# An antibody Fv against a Copia-like N-terminal domain

An isoleucine on a short helix, flanked by a lysine and a glutamate, is the landmark of this site, and all three heavy-chain CDRs of the starting antibody reach it. The target is a retrotransposon Copia-like N-terminal domain-containing protein from Solanaceae.

Target sequence: MSNLSKLEFVALDVTGKNYLSWVLNAEIHLAAKGFDATITQGNEASSQDKAKTMIFIHHHLDEGLKIEYLTVKDSLELWTDLKERYDHLKATMLPTARYE

Starting Fv: VH: QVQLPESGPRLVKPSETLSLTCSVSGESVNNIYYMWTWIRQHPGKGLEWIGNILFSGKTLYSPSLKTRLTISIDTSKNQFYLRLNSATAADTAVYYCARGRISVTPTSAHLLGMDVWGQGTTVTVSS VL: DIVMTQSPLSLPVTPGEPASISCRSSQSLLYFDGKNYLDWYLQKPGQSPQLLIYLASNRASGVPDRFSGSGSGTYFTLKISRVEAEDVGVYYCMQSLQFPATFGQGTKVEIK

Folding the sequences together gives this model.
């Protein structure tokens, strides 16, 4: 509670309109915190690191997304499920490469 | 006062589809803070979670029933539904709908139990 | 699937005396958020289940304070401080940490 501060970047919108920006920011921050293993297949990340990653990801989800994913309790599973839901938007947005 | 009466045919023939309706009153099925759930109880046995649906239409199904199961929601009628294809005698049970309450904090969402239940409807699958 | 095991399966009780039911899970129900994802339900004869306790120890609205839940990790207890005749029925624990959500086999409480 006392460590909950303002967002480091904009929370993921339920539509995924900001997914490209969101996923890049999330990856950079998780790597900077030393938590990149918690979102990597086959990881041996500690339960404490997984907890911190879950808190971080949920903090950067809008409320509807927190609710939709309440049954997902593993950081890699959550990360993968979000990618599966929204990653197709990268392909539909890429034709305008001058905006990247 | 929130009520969740179940309805549908009480007798279903083998291989046919078991279809049930949960009619919600006193609360909107479109409320984001509730999980709409189906649970069944076989004769003389305990409770079995079947699946749930959220405001968004997102579903989660029991792995043992997943290939035959559809749960859906109709916000205009304030109802949610259970459809179980290819019924067998093993599907004979009392079927309940239930409401789960969801708590949201800045960093989590979690279920606070199923606080409202329907009265239950007995479905028999027999030729 | 997380297996939930209740003890005892049958519990004859005398009104006015305490009763205790235990529930064990095959995996810890304590999640990173500090919560134990364990609920207790009562199914009175001829009725649908009703929520008694959520998240191991929180009484649901309208549930008398003679009911209390405790425990953490893999072992949980429901206590009734003074059993009343209306408390008869089948008690179920349920875990909601990992889906499919799973119930214990039930504890039938009945008057001696």
């Amino acid at each position: 509670m006392s460590n909950l501060s303002k967002l480091e970047f904009v929370a993921l919108d339920v539509t995924g309109k900001n997914y490209l920006s969101w996923v890049l920011n999330a990856e950079i921050h998780l790597a900077a915190k030393g938590f990149d293993a918690t979102i990597t297949q086959g990881n041996e990340a500690s339960s404490q690191d997984k907890a911190k990653t879950m808190i971080f990801i949920h903090h950067h989800l809008d409320e509807g997304l927190k609710i939709e994913y309440l049954t997902v309790k593993d950081s890699l599973e959550l990360w993968t499920d979000l990618k599966e839901r929204y990653d197709h938007l990268k392909a539909t947005m890429l034709p305008t490469a001058r905006y990247e | 006062q929130v009520q969740l009466p179940e309805s549908g045919p009480r007798l279903v023939k083998p291989s046919e589809t078991l279809s049930l309706t949960c009619s919600v009153s006193g609360e909107s099925v479109n409320n984001i803070y509730y999980m709409w759930t189906w649970i069944r109880q076989h004769p003389g046995k305990g409770l079995e979670w079947i699946g749930n649906i959220l405001f968004s239409g997102k579903t989660l199904y029991s792995p043992s029933l997943k290939t035959r199961l559809t749960i859906s929601i109709d916000t205009s009628k304030n109802q949610f539904y259970l459809r179980l294809n290819s019924a067998t005698a093993a599907d004979t049970a009392v079927y309940y709908c239930a409401r789960g309450r969801i708590s949201v904090t800045p960093t989590s969402a979690h279920l606070l139990g199923m606080d409202v239940w329907g009265q239950g409807t007995t479905v028999t699958v027999s030729s | 699937d997380i297996v939930m095991t209740q003890s005892p399966l049958s519990l004859p009780v005398t009104p006015g005396e305490p009763a205790s039911i235990s529930c064990r899970s095959s995996q810890s129900l304590l999640y990173f958020d500090g919560k134990n994802y364990l609920d207790w339900y009562l199914q009175k004869p001829g009725q649908s289940p009703q929520l008694l306790i959520y998240l191991a120890s929180n009484r649901a609205s309208g549930v008398p304070d003679r009911f209390s839940g405790s425990g953490s990790g893999t072992y949980f207890t429901l206590k009734i401080s003074r059993v009343e005749a209306e408390d008869v029925g089948v008690y179920y624990c349920m875990q909601s940490l990992q889906f499919p959500a799973t119930f214990g086999q039930g504890t039938k409480v009945e008057i001696k």

Structures and outcomes alike are computed, not measured. Numbering is sequential along each chain. Antibody residues carry HC or LC for the heavy or light chain, and unprefixed residues belong to the target. Each mutant is compared with the parent sequence, the best design so far.

## CDR-H3 and the helical face

Where HC p.Ile102Met, HC p.Val104Leu, HC p.Thr107Asp and LC p.Phe32Met are made, predicted affinity falls steeply. No reliable pose emerges. In the parent, HC Ile102 and HC Val104 meet Ile67, HC Thr107 meets Ile55 and His59, and LC Phe32 meets Ala51. Longer side chains may crowd Ile67, and aspartate probably suits Ile55 poorly.

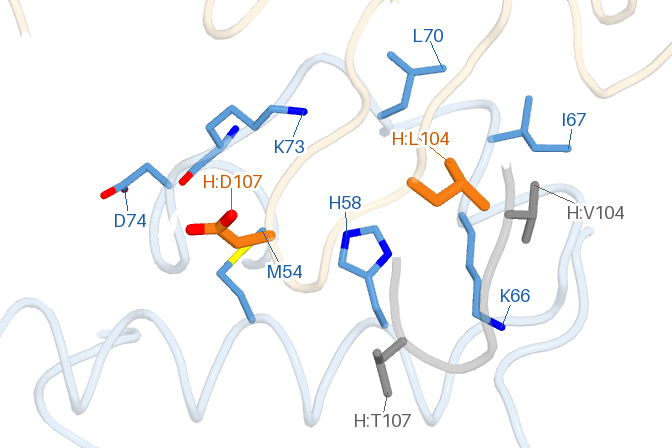
HC p.Thr107Asp and HC p.Val104Leu overlaid on the parent pose with Lys66, Ile67 and Leu70, showing old side chains in gray, new ones in orange and target residues in blue. Here and below, any dashes link polar atoms that lie close in one sampled model; the discussion ignores those that don't recur across predictions.

The short version for HC p.Ala109Tyr, LC p.Tyr31Glu and LC p.Phe32Trp: likely much worse binding. The docking becomes uncertain. HC Ala109 lies against Lys66 and Ile67, where a ring may not fit. Glutamate could in principle pair with Lys73, but it sacrifices the aromatic contact that LC Tyr31 makes there.

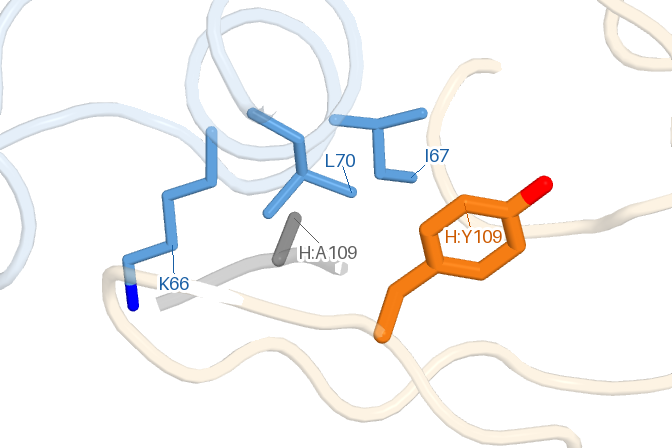
HC p.Ala109Tyr with Lys66, Ile67 and Leu70.

Combining HC p.Leu54Asp, HC p.Val104Tyr and LC p.Leu97Thr greatly weakens predicted binding. With no trustworthy pose, we can only reason from the parent. HC Leu54 rests against Glu68, so aspartate would bring like charges together. Tyrosine demands far more room beside Ile67 than valine, while LC Leu97 only grazes Lys73.

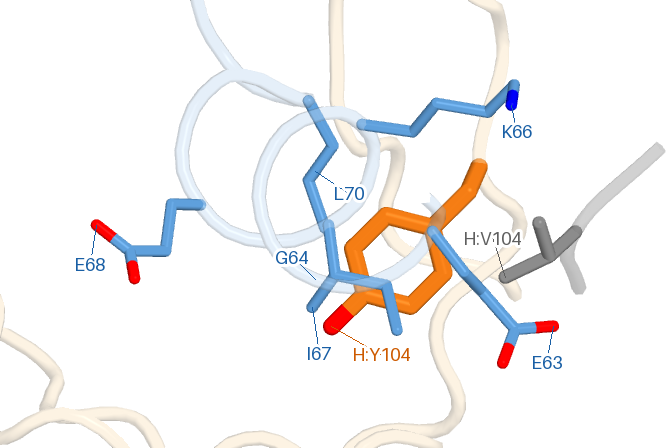
HC p.Val104Tyr overlaid on the parent pose with Glu63, Lys66 and Ile67.

With HC p.Leu60Gln, HC p.Val104Gln, HC p.Pro106Phe and LC p.Leu97Gln, the modelled complex seems far more loosely bound. Its geometry is unresolved. The glutamines put polar groups where aliphatic side chains meet Thr71 and Ile67 or skim Lys73. HC Pro106 has little target contact but may shape its loop.

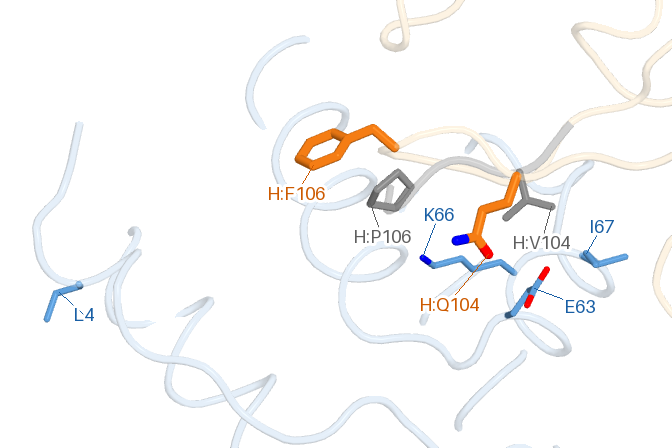
HC p.Val104Gln and HC p.Pro106Phe with Glu63, Lys66 and Ile67.

## CDR-H1, CDR-H2 and the acidic edge

Consider HC p.Tyr33Phe, HC p.Leu54Tyr, HC p.Ser56Ala and HC p.Ala109Ile. Relative to the parent sequence, predicted affinity is sharply lowered. The Fv finds no convincing placement. Phenylalanine lacks the hydroxyl with which HC Tyr33 presumably hydrogen-bonds to Glu63. The other swaps reshape the surface facing Glu68 and add bulk beside Ile67.

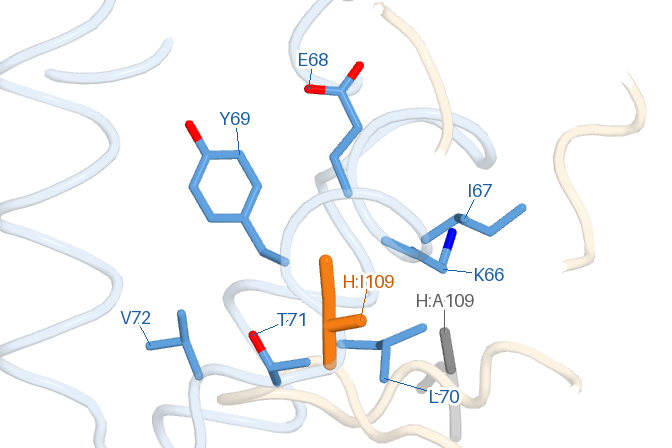
HC p.Ala109Ile overlaid on the parent pose with Lys66, Ile67 and Leu70.

With HC p.Phe55Tyr, HC p.Lys58Phe and HC p.Pro106Thr installed, the Fv is expected to be a much poorer binder. Its orientation is uncertain. HC Lys58 lies against Glu68 and Tyr69, so phenylalanine removes a plausibly useful positive charge. HC Phe55 also gains a hydroxyl near Ile67, and CDR-H3 loses a proline's rigidity.

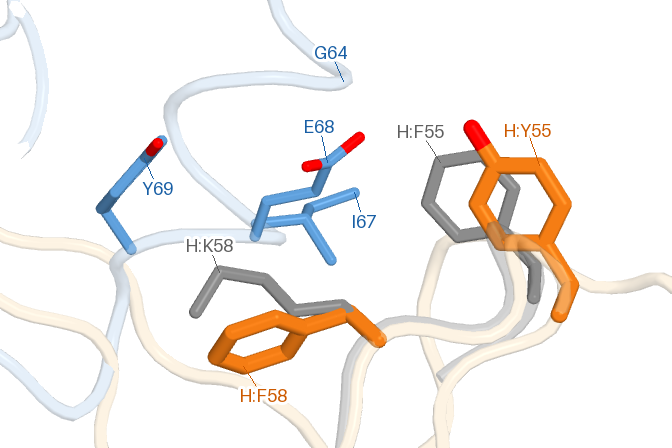
HC p.Lys58Phe and HC p.Phe55Tyr overlaid on the parent pose with Ile67, Glu68 and Tyr69.

Where HC p.Phe55Thr, HC p.Leu60His and HC p.Thr107His are made, computed affinity drops a long way. The new contacts cannot be read with confidence. Threonine removes the ring over Ile67 and Glu68, and the histidines may fit awkwardly against Thr71 and Ile55.

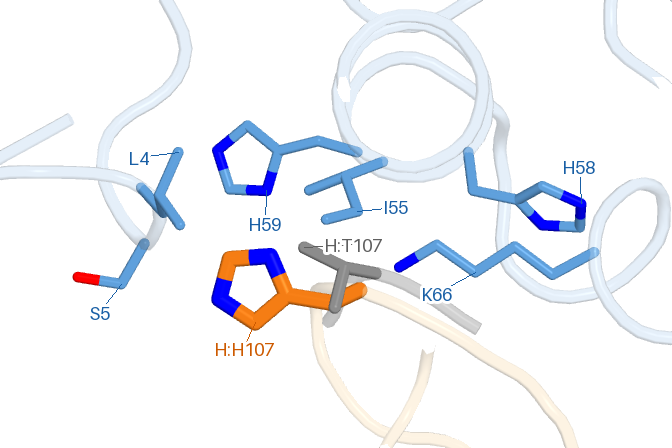
HC p.Thr107His with Ile55, His58 and His59.

The short version for HC p.Tyr33His, HC p.Met35Leu, HC p.Ser108Asn and LC p.Tyr31Gln: binding is predicted to be far worse. No dependable complex forms in the model. Histidine may fall short of Glu63, branched leucine may meet Leu70 less comfortably than methionine, and glutamine offers Lys73 no ring. HC Ser108 is peripheral.

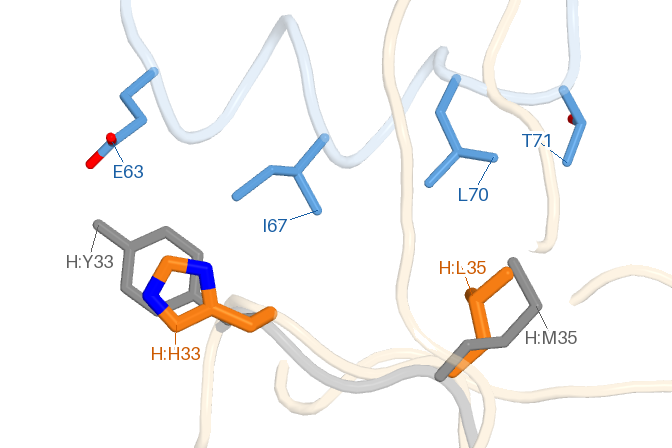
HC p.Tyr33His and HC p.Met35Leu overlaid on the parent pose with Glu63, Ile67 and Leu70.

The set HC p.Leu60Phe, HC p.Ser108Glu, LC p.Tyr31Ser and LC p.Phe32Val severely weakens modelled binding. The pose is again doubtful. Both LC swaps strip away aromatic surface, against Lys73 and Ala51 respectively, and any attraction between the new glutamate and Lys66 apparently fails to compensate.

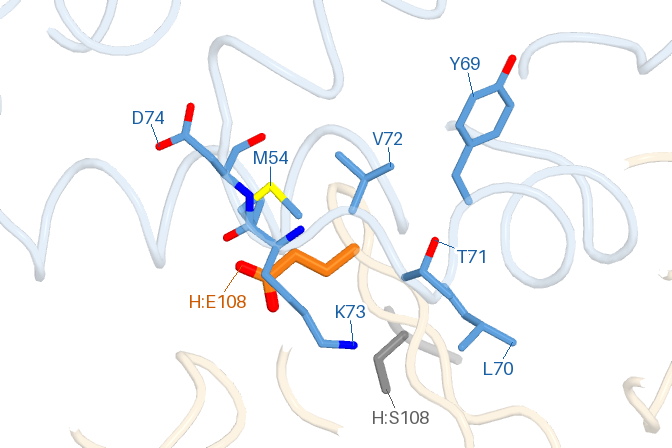
HC p.Ser108Glu overlaid on the parent pose with Leu70, Thr71 and Lys73.

With HC p.Tyr33Asp, HC p.Thr107Ser and LC p.Tyr37Arg, the predicted complex seems much looser. Here the contacts are readable. HC Asp33 trades the hydrogen bond and the Ile67 contact for a negative charge close to Glu63, a likely repulsion. HC Ser107, one methyl short of threonine, only brushes Ile55, and LC Arg37 finds no steady partner. New hydrogen bonds elsewhere, to Lys73 and the Glu68 backbone, do not make up the difference.

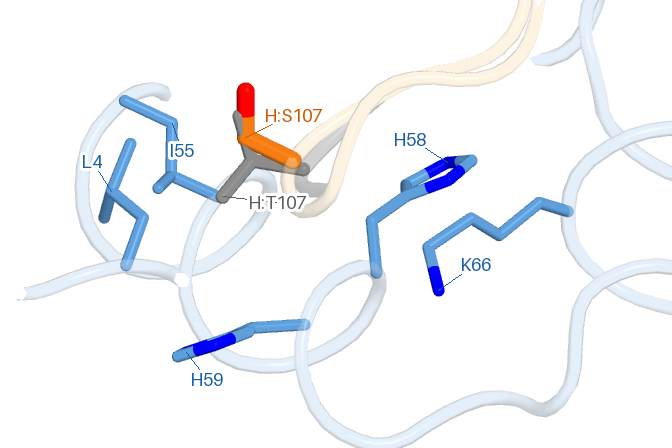
HC p.Thr107Ser with Ile55, His58 and His59.

## The light chain around Lys73

Consider HC p.Ile32Met, HC p.His110Ser, LC p.Tyr31Trp and LC p.Leu97Tyr. Predicted affinity is raised, and this mutant becomes the parent sequence. LC Trp31 keeps Lys73 and reaches Met54 as well. LC Tyr97 lies against Lys73 and hydrogen-bonds to it through the backbone, where leucine hardly made contact. Broad rings suit the long aliphatic stem of lysine, which may explain the gain, although no swap is tested alone.

HC Met32 adds Glu63 to its Ile67 contact, and HC position 110 stays clear of the target. HC Phe55 loses its contacts with Ile67 and Glu68, so these appear dispensable in this setting.

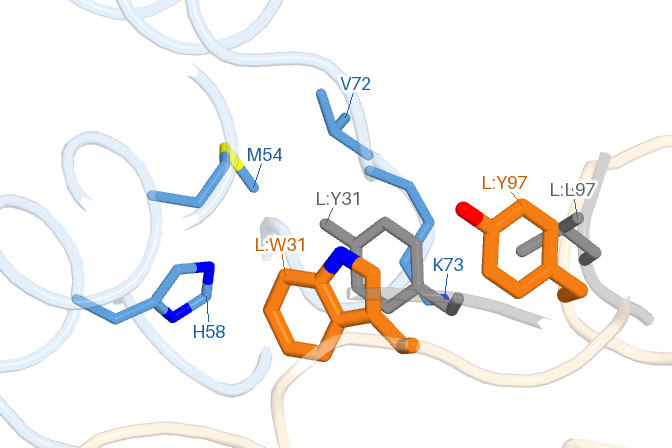
LC p.Tyr31Trp and LC p.Leu97Tyr with Met54, His58 and Lys73.

With HC p.Ser56Thr, HC p.Ser108Asp and LC p.Tyr97Arg installed, the Fv is predicted to be a markedly inferior binder. HC Thr56 keeps the hydrogen bond that serine makes to Glu68 in this parent, and HC Asp108 stays marginal. LC Arg97 gives up the backbone bond and close contact with Lys73, plausibly through charge repulsion, and LC Tyr37 loses that lysine too.

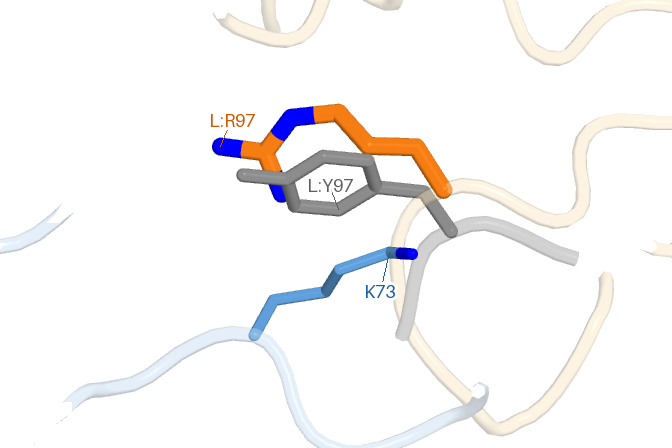
LC p.Tyr97Arg with Lys73.

Where LC p.Phe32Leu, LC p.Tyr97Pro and LC p.Phe99Ile are made, expected affinity plunges. LC Leu32 exchanges Ser47 for Met54 and Ile55 while keeping Ala51, and LC Ile99 retains Thr71. The likelier culprit is LC Pro97, which has no ring to spread along Lys73, restricts the backbone and loses the hydrogen bond. LC Tyr37 again lets go of Lys73.

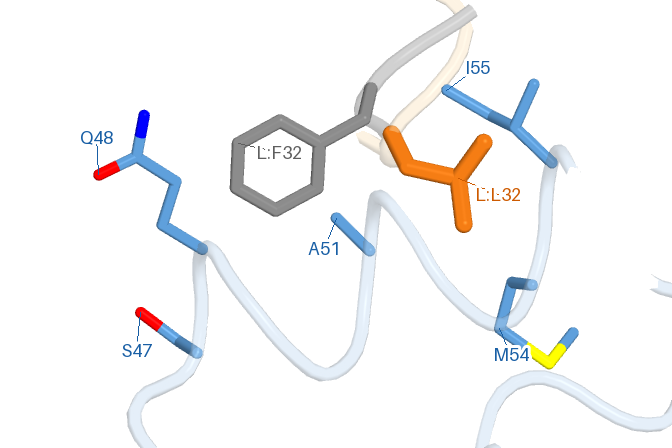
LC p.Phe32Leu with Ser47, Ala51, Met54 and Ile55.

The short version for HC p.Leu54Asp, HC p.Thr107Val and LC p.Tyr97Met: likely far weaker binding. The model cannot place the Fv reliably. Aspartate again faces Glu68, and methionine removes a ring from Lys73. Valine preserves threonine's shape near Ile55 and His59 but lacks its hydroxyl.

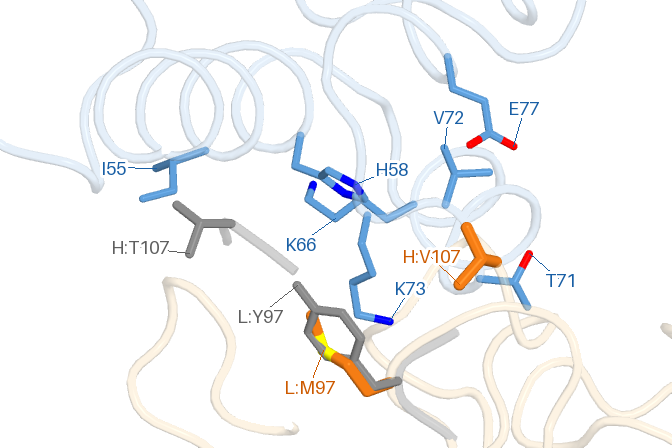
HC p.Thr107Val and LC p.Tyr97Met overlaid on the parent pose with Ile55, His58 and Lys73.

## The rim of the interface

Introducing HC p.Tyr33Thr, HC p.Leu60Ile and HC p.Thr105Pro weakens computed binding drastically. No clear pose survives. Threonine is probably too short to span Glu63 and Ile67. Isoleucine changes the shape offered to Thr71, and proline could distort CDR-H3 at a position that only skims Lys66.

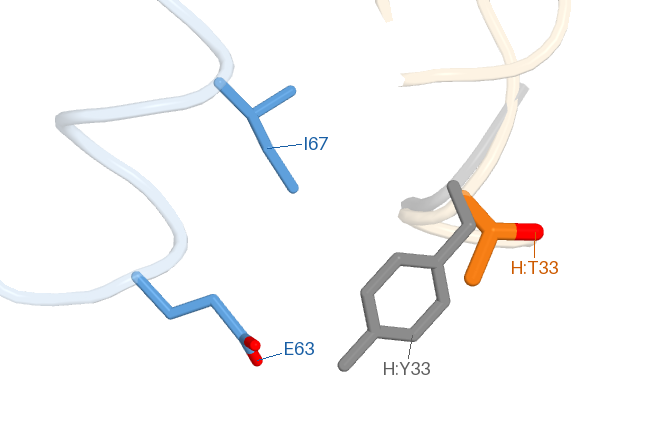
HC p.Tyr33Thr with Glu63 and Ile67.

With HC p.Ser108Arg, HC p.Leu111Met and LC p.Tyr37Phe, the modelled complex seems far less tightly bound. HC Arg108 only grazes Lys66, and HC Met111 loses a faint contact with Leu70. LC Phe37 no longer holds Lys73, LC Tyr97 loses its close packing there, and CDR-L1 slips off Met54 and Ser47. The missing hydroxyl may have supported this arrangement, though the contacts do not establish the cause.

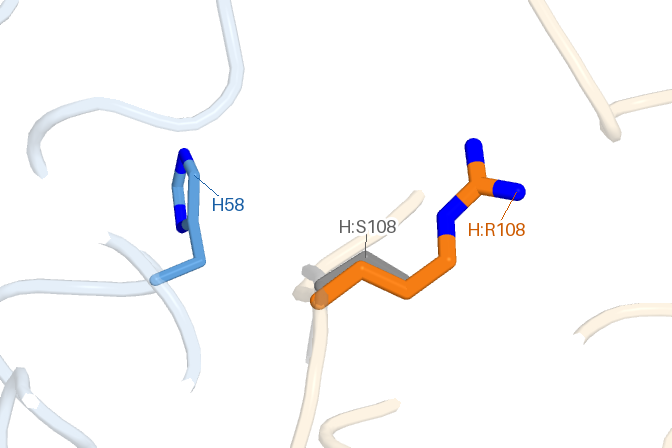
HC p.Ser108Arg with His58.

Consider HC p.Met32Phe, HC p.Leu60Ile, LC p.Tyr37Arg and LC p.Phe99Leu. Predicted affinity is neither appreciably raised nor lowered, so the parent sequence stays. HC Phe32 adds Gly64, LC Arg37 leaves Lys73 to hydrogen-bond with the Leu70 backbone, and LC Trp31 shifts from Met54 to Thr71 and Val72. Meanwhile HC Ile60 and LC Leu99 largely release Thr71, and LC Tyr97 loses its backbone bond. Gains and losses seem to cancel, so that bond is not indispensable, and neither HC Ile60 nor LC Arg37 is always ruinous.

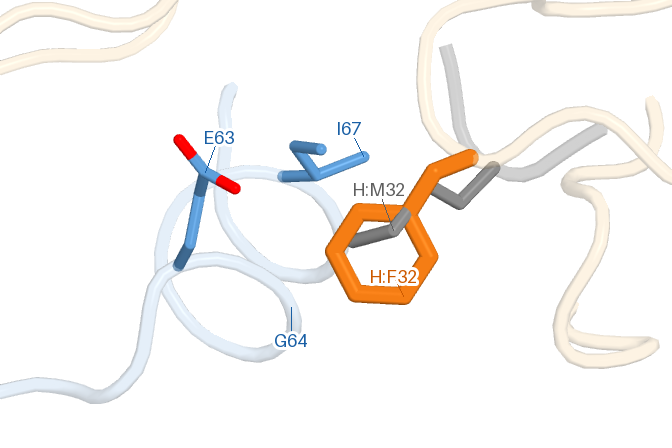
HC p.Met32Phe with Glu63, Gly64 and Ile67.

With LC p.Phe32Tyr, LC p.Ser96Thr and LC p.Gln98Leu installed, the Fv is expected to be a superior binder, and all three swaps are kept. LC Tyr32 leaves Ser47 to cover Ala51, Met54 and Ile55. LC Leu98 meets Lys73, where glutamine had no steady contact, and LC Thr96 remains marginal. Added nonpolar contact plausibly outweighs the lost hydrogen bond from HC Ser56 to Glu68. Leucine at LC position 32 reached the same patch in a much poorer mutant, so covering it is not sufficient.

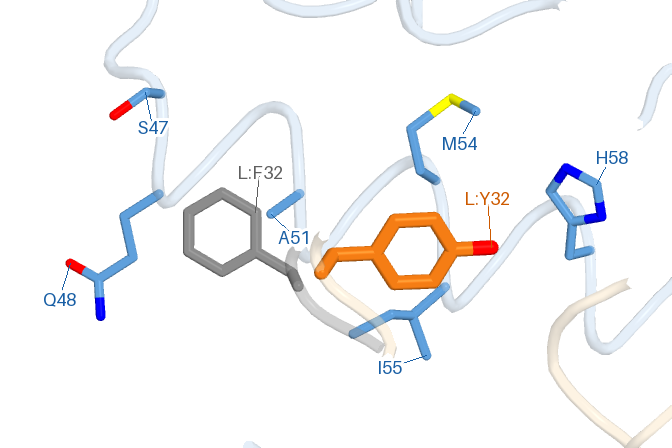
LC p.Phe32Tyr with Ala51, Met54 and Ile55.

## What the target asks of a binder

The best design carries HC p.Ile32Met and p.His110Ser, with LC p.Tyr31Trp, p.Phe32Tyr, p.Ser96Thr, p.Leu97Tyr and p.Gln98Leu. It is predicted to bind better than the starting Fv, through a confidently modelled interface.

Final sequence: VH: QVQLPESGPRLVKPSETLSLTCSVSGESVNNMYYMWTWIRQHPGKGLEWIGNILFSGKTLYSPSLKTRLTISIDTSKNQFYLRLNSATAADTAVYYCARGRISVTPTSASLLGMDVWGQGTTVTVSS VL: DIVMTQSPLSLPVTPGEPASISCRSSQSLLWYDGKNYLDWYLQKPGQSPQLLIYLASNRASGVPDRFSGSGSGTYFTLKISRVEAEDVGVYYCMQTYLFPATFGQGTKVEIK

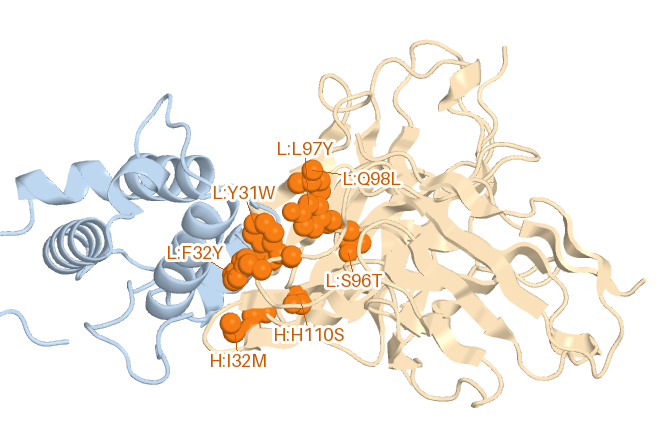
The final complex, with the target pale blue, the Fv pale orange and side chains that differ from the start as orange spheres.

The predictions favor a close-fitting nonpolar surface around Ile67 and Leu70, supplied by HC Met32, Met35, Leu54, Ile102, Val104 and Ala109. They favor keeping HC Tyr33 bonded to Glu63, HC Lys58 beside Glu68, and HC Thr107 against Ile55 and His59. Thr71 rests against HC Leu60 and LC Phe99, with some apparent tolerance for change. On the light-chain side, the favored arrangement surrounds Lys73 with aromatic and aliphatic side chains (LC Trp31, Tyr97 and Leu98) and sets LC Tyr32 on the Ala51, Met54 and Ile55 patch.

Because every swap comes in a group, the warnings are inferences. The predictions argue against acids facing Glu63 or Glu68, extra bulk at HC positions 104 and 109, replacing HC Tyr33, and giving up the rings at LC positions 31 and 97.